A protein surface that mixes exposed hydrophobic side chains with charged and polar ones sets a binder two jobs: cover the greasy parts, and leave the polar groups with partners or water. The target here, a bacterial DUF3343 domain-containing protein, presents such a site across helix, strand and loop.

Target sequence: MESNVLYLFKNTRAVILAQKSIIKLNLKCLIIPVPRTISSECGMCIETKKSNEELIDKTLDELGIYYHKK

The binder is a 122-residue nanobody with three variable loops, CDR1 to CDR3.

Starting sequence: QVQLVESGGGSVQPGGSLRLSCVVSGYTSSVNSTGWFRQVPGKGLEWVSGISVSTDYTYYADSVKGRFTISQDNAKNTVYLQMNSLKPEDTAMYYCAALTIDYEEETMIWYWGKGTQVTVSS

A model of the two together, with the target as the first chain:
Amino acid sequence: MESNVLYLFKNTRAVILAQKSIIKLNLKCLIIPVPRTISSECGMCIETKKSNEELIDKTLDELGIYYHKK
Amino acid sequence: QVQLVESGGGSVQPGGSLRLSCVVSGYTSSVNSTGWFRQVPGKGLEWVSGISVSTDYTYYADSVKGRFTISQDNAKNTVYLQMNSLKPEDTAMYYCAALTIDYEEETMIWYWGKGTQVTVSS
Repeated sequence: MESNVLYLFKNTRAVILAQKSIIKLNLKCLIIPVPRTISSECGMCIETKKSNEELIDKTLDELGIYYHKK
Repeated sequence: QVQLVESGGGSVQPGGSLRLSCVVSGYTSSVNSTGWFRQVPGKGLEWVSGISVSTDYTYYADSVKGRFTISQDNAKNTVYLQMNSLKPEDTAMYYCAALTIDYEEETMIWYWGKGTQVTVSS
């Protein structure tokens, strides 16, 4: 089933570092505003295909970048 | 540093189609993604659709999925929004926007066009 996953981060720096690492893996993603249905807080998150999840998780964990998924 | 000029707005009947265009200029190498917000007067902005410059990953708000298609021609620095099966609730000012990333300063900045009006009415 679905095909997308959102990665949420504590701050702008984390979003940028994560996006940089995902692009280096040659994976597709997009920085989007956090949907209001998830949070009323301002901020940006990363949407990607769920098929990328395992590799992204491993990479972010190795880099010590804290994240939540939705 | 980044300028965006929209075109293609207008008035159509329900069920009609319009194609919006956005030409992006200036320091375009910093642009990570482009897309469209819309605003109904008296309501907040909605991120309608976006596209990654480098990867072609696309996003659509649920309200427009299946009806709107975003595309880009990076050789022309132009982004398109094909809007089909238009409804009165799609009436809004549509703004082209670009998200830039400065990797050295670790900042993100949005740049906006002045908007193009889309009106869907009988």

All structures and binding outcomes here are computed, not measured. Each mutant is compared with the parent sequence, the best design so far, and its substitutions carry forward only if it does better.

## S33L/Y59L/Y103H

Binder S33 grazes target L30 and I31, Y59 rests on target I32, and Y103 contacts target I16 and K20 while hydrogen-bonding to Q19. How does this mutant rate?

Result: Most likely very harmful to predicted binding. L33 fits closer and L59 moves to target L30 and E47, but H103 keeps only K20. Histidine may lack tyrosine's reach.

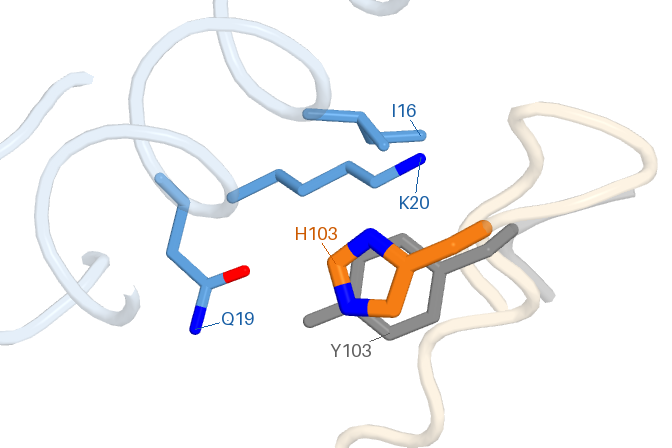
Y103H (old side chain gray, new orange) beside target I16, Q19 and K20 (blue). Each close-up shows one of several predicted models, with close polar atoms joined by dashes; the discussion ignores those that don't recur across predictions.

## L99M/E106D/T107G

In CDR3, L99 touches target I31, E106 forms a salt bridge with target R13, and T107 skims target T12 and I16. Does this mutant outperform the parent sequence?

Result: No, it is predicted to underperform. Both the I31 contact and the salt bridge survive, so the contacts offer little explanation.

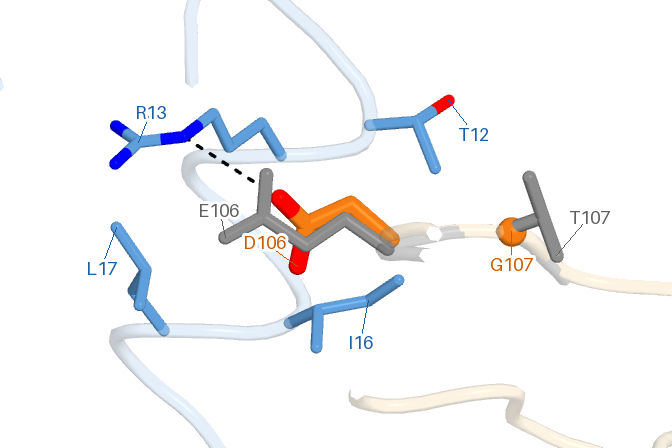
E106D/T107G near target T12, R13 and I16.

## I51A/Y57L/Y103R

Binder I51 grazes target L30, and Y103 lies against the helix. Y57, in CDR2, spans target K28 to L30 and E47 to K49, hydrogen-bonding to N4 and E47. Should we expect binding to change?

Result: Yes, for the worse in the prediction. L57 loses both hydrogen bonds, while R103 keeps its bond to target Q19 but leaves I16 and K20. Both rings are probably missed.

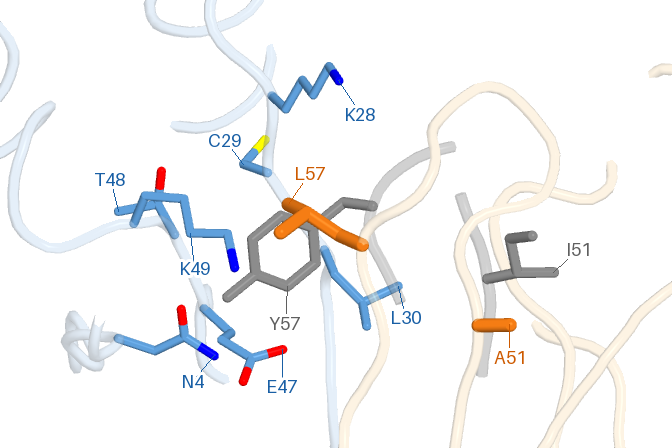
Y57L/I51A near target N4, L30 and E47.

## S33H/T55S/Y103I

Binder T55 leans on target K28, S33 sits by the strand, and Y103 by the helix. What is the verdict on replacing them?

Result: A large predicted loss. H33 gains a hydrogen bond to the target's I31 backbone, but S55 and I103 largely disengage, which likely outweighs it.

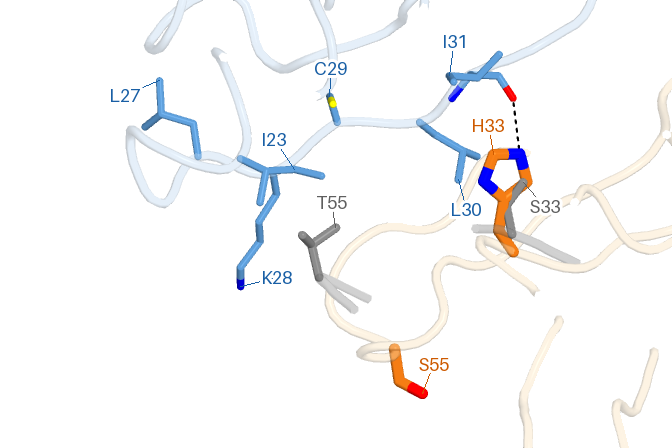
S33H/T55S near target K28, L30 and I31.

## G50F/T55L/Y57I

In CDR2, G50 brushes target L30, while T55 and the broadly engaged Y57 share target K28. Can this mutant beat the parent sequence?

Result: No, it is predicted to fall far short. F50 reaches target P33, but L55 loosens and I57 retains only K28, suggesting that isoleucine cannot cover this partly polar patch.

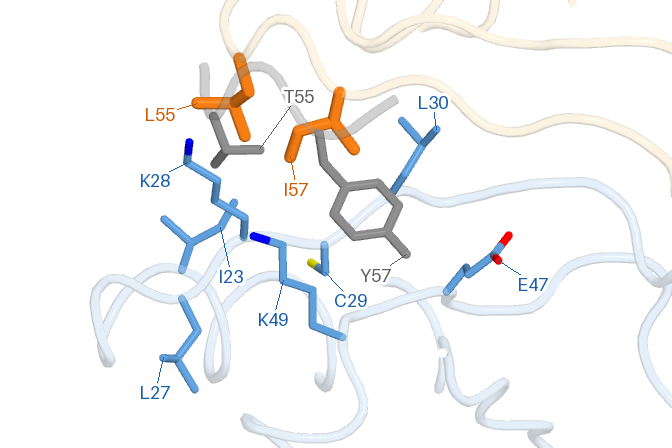
Y57I/T55L near target K28, C29 and E47.

## S33T/S52E/T55K

Binder S33 and S52 lightly touch the area around target L30, and T55 meets target K28. Will binding stay intact?

Result: No, it is expected to weaken. T33 settles on target L30 and E52 stays marginal, but K55 loses contact, perhaps repelled by K28's like charge.

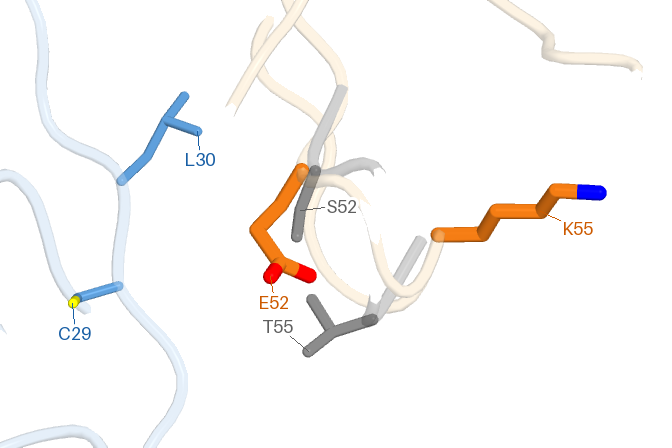
T55K/S52E near target C29 and L30, with the old binder overlaid on the new pose.

## S33K/S52T/S54P

Binder S33 and S52 skim the target's C29 to I31 stretch, while S54 has no lasting partner. How does replacing these serines rate?

Result: Most likely very harmful, by prediction. No reliable binding pose emerges. Lysine may fit poorly beside hydrophobic target L30 and I31, though its effect is not isolated.

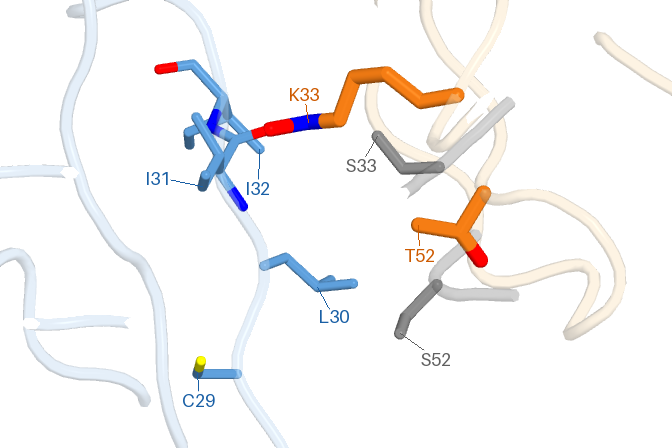
S33K/S52T near target C29, L30 and I31.

## S52G/I101V/E106F

Binder S52 grazes target C29 and L30, I101 touches target I16, and E106 pairs with target R13. Does this mutant outperform the parent sequence?

Result: Yes, it is predicted to, and it becomes the parent sequence. G52 stays marginal and V101 keeps target I16. F106 gives up the salt bridge but covers target R13, I16 and L17, plausibly a better use of this hydrophobic helix face.

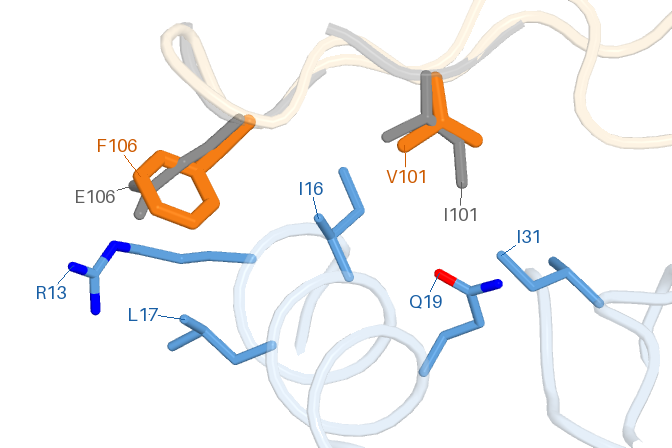
E106F/I101V near target R13, I16 and L17.

## G52I/L99V/F106Y

Binder G52 brushes target L30, L99 rests on target I31, and F106 covers the helix. Should we expect binding to change?

Result: Yes, predicted binding gets much worse. The pose shifts: I52 meets target K28 and V99 loses I31, although Y106 adds a hydrogen bond to K20. Extra bulk at binder position 52 or shorter reach at 99 could be responsible.

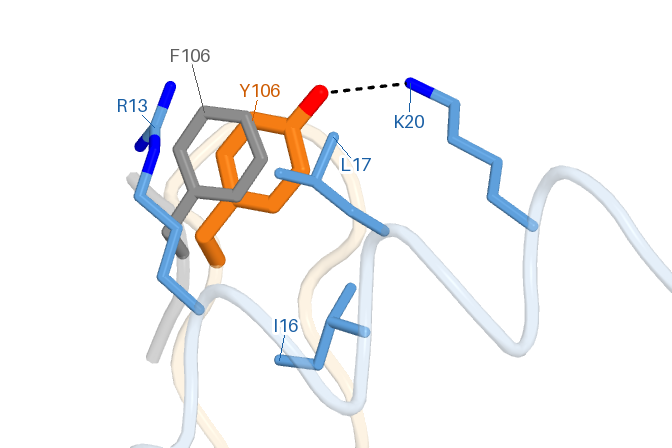
F106Y near target R13, I16, L17 and K20.

## L99M/T107L/M108R

Binder M108 nestles among target T12, V15, I16, I31 and M44. L99 shares I31, and T107 skims I16. How does this combination fare?

Result: Very badly in the prediction, with no dependable pose. Arginine probably pays heavily for bringing a charge into that mostly hydrophobic cluster.

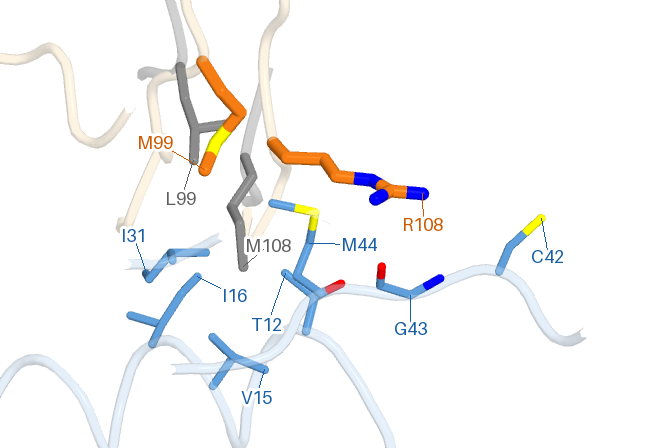
M108R/L99M near target V15, I16, I31 and M44.

## I51F/T55M/Y59F

Binder I51 grazes target L30, Y59 touches target I32, and T55 now holds target K28 with a backbone hydrogen bond too. Is this mutant the stronger binder?

Result: No, it is modelled as weaker. F51 stays peripheral, M55 disengages and F59 moves to target L30 and E47. Binder Y57 also loses its bond to E47, which may contribute.

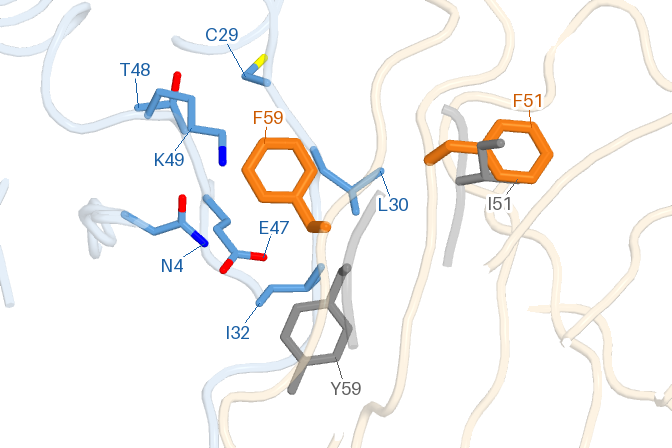
Y59F/I51F near target L30, I32 and E47.

## S30G/T55D/I109A

Binder S30 and I109 make no consistent target contact, while T55 sits against target K28. Will binding stay as it is?

Result: No, it is expected to improve, and these substitutions carry forward. D55 keeps the K28 interactions and adds a hydrogen bond to the target's C29 backbone. Its negative charge may suit the nearby lysine, though G30 and A109 could help indirectly.

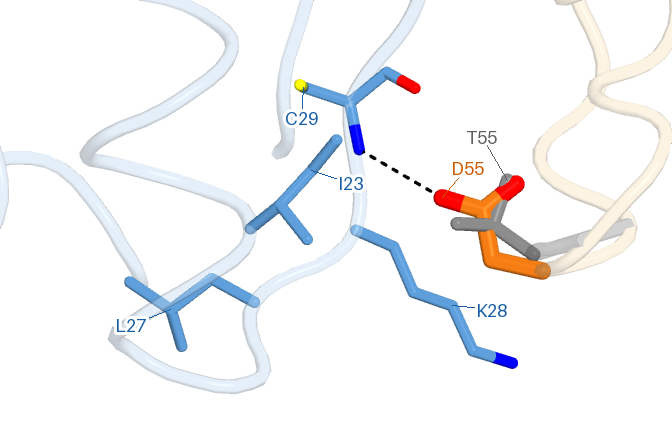
T55D near target K28 and C29.

## T34I/G52A/S54P

Binder T34 and S54 lie off the interface, and G52 just reaches target L30. How does this mutant rate?

Result: Most likely beneficial to predicted binding, so it becomes the parent sequence. A52 only grazes target C29 and L30, and the others stay clear. Contacts do not explain the gain, but the loops may be stiffer.

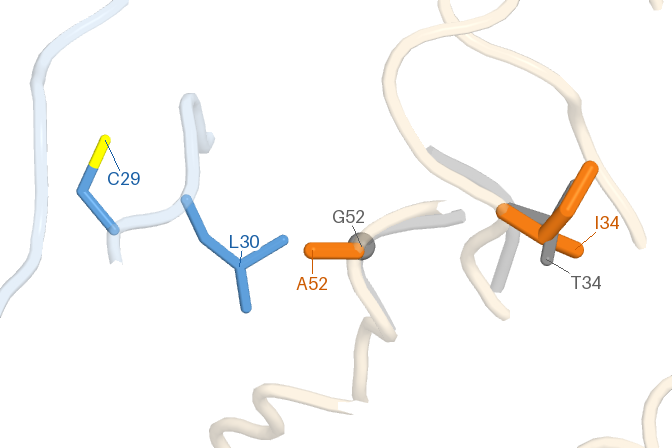
G52A/T34I near target C29 and L30.

## N32Q/Y57T/M108Y

Binder N32 skims target Q19 and I31, and M108 fills the hydrophobic cluster. Y57 hydrogen-bonds to target N4, E47 and now the K49 backbone. Does this mutant outperform the parent sequence?

Result: No, its computed binding is far poorer. Q32 bonds to target Q19, but T57 keeps only K28, and Y108 only T12 and M44. Threonine seems too short and tyrosine too bulky.

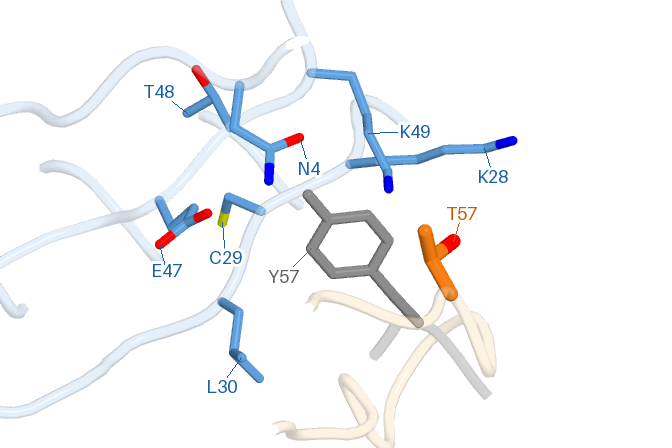
Y57T near target N4, K28, E47 and K49.

## S33K/Y57D/Y103P

Binder S33 borders target L30 and I31, Y57 bonds to target N4, E47 and K49, and Y103 to target Q19. Should we expect binding to survive intact?

Result: No, it is predicted to deteriorate sharply, leaving no trustworthy pose. Both rings are gone, and D57 may also repel target E47.

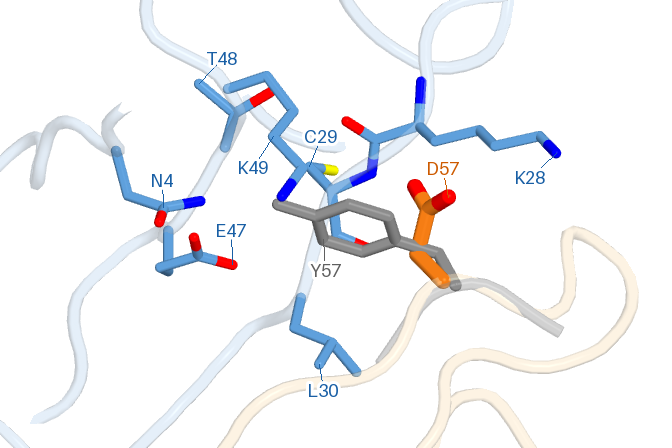
Y57D near target N4, E47 and K49, with the mutant overlaid on the earlier pose.

## D55S/Y57Q/D102R

Binder D55 touches target K28, Y57 spreads across the neighboring strands, and D102 brushes target I16. What is the verdict here?

Result: A steep predicted decline. S55 loosens, R102 makes no lasting contact, and Q57 touches only target K28. Polar groups alone apparently cannot stand in for tyrosine.

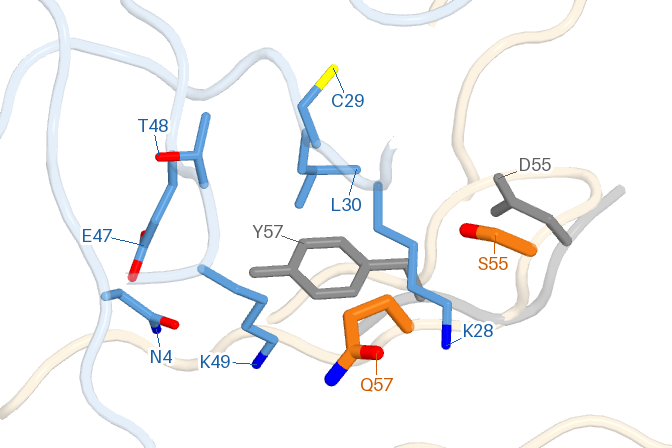
Y57Q/D55S near target N4, K28 and E47.

## Y103L/F106T/W110I

In CDR3, Y103 and F106 share target I16 on the helix, while W110 covers target P33 and M44. Do smaller side chains beat the parent sequence?

Result: No, they are predicted to do far worse. L103 keeps only target K20, T106 only R13, and I110 loses contact. Reduced hydrophobic coverage is the likely cause.

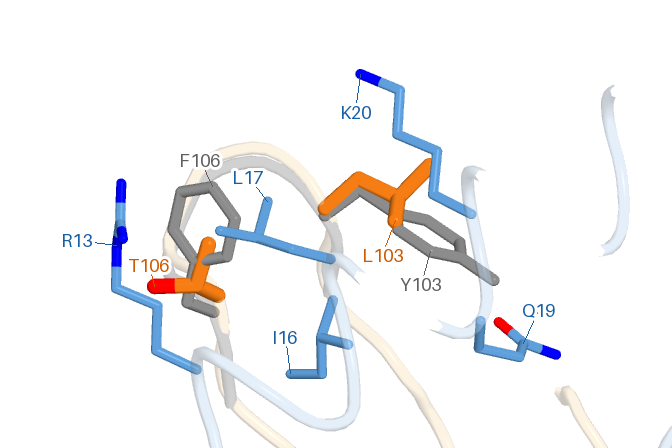
F106T/Y103L near target R13, I16, L17 and K20.

## G50D/D55A/Y57F

Binder G50 grazes target L30, D55 meets target K28, and Y57 bonds to target N4, E47 and K49. Should we expect binding to change?

Result: Yes, greatly for the worse in the prediction. F57 preserves the packing but none of the hydrogen bonds, suggesting the hydroxyl matters. However, D50 also presses a charge against target L30, and A55 loosens from K28.

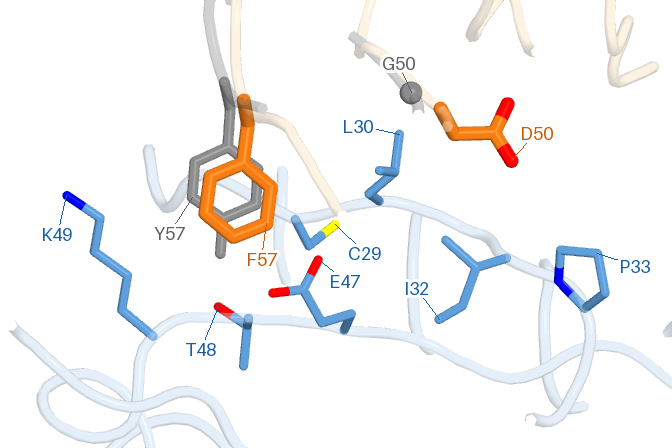
Y57F/G50D near target L30, E47 and K49.

## What the predictions favor

The best design combines S30G/T34I/S52A/S54P/T55D/I101V/E106F/I109A. It has a confidently modelled interface and is predicted to bind far better than the starting nanobody.

Final sequence: QVQLVESGGGSVQPGGSLRLSCVVSGYTSGVNSIGWFRQVPGKGLEWVSGIAVPDDYTYYADSVKGRFTISQDNAKNTVYLQMNSLKPEDTAMYYCAALTVDYEEFTMAWYWGKGTQVTVSS

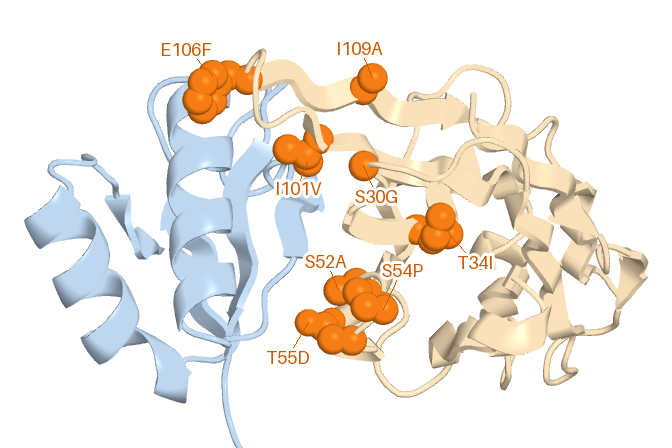
The final complex, with the target pale blue, the binder pale orange and side chains that differ from the start as orange spheres.

On the target's strands and loop, the predictions favor tyrosine at binder position 57, combining a broad ring with hydrogen bonding, and aspartate at 55 beside target K28. Binder F37, W47, Y59 and W110 supply aromatic cover around target I32, P33 and M44.

Toward the helix, they favor binder Y103 and F106, with V101 also against target I16. Hydrophobic L99 and flexible M108 on the binder cover target I31 and M44.

They disfavor replacing binder Y57 or Y103, adding bulk or charge at 33, 50 and 52, and putting long side chains at 55 or arginine or tyrosine at 108. Because every mutant changes several residues together, each of these preferences remains an inference.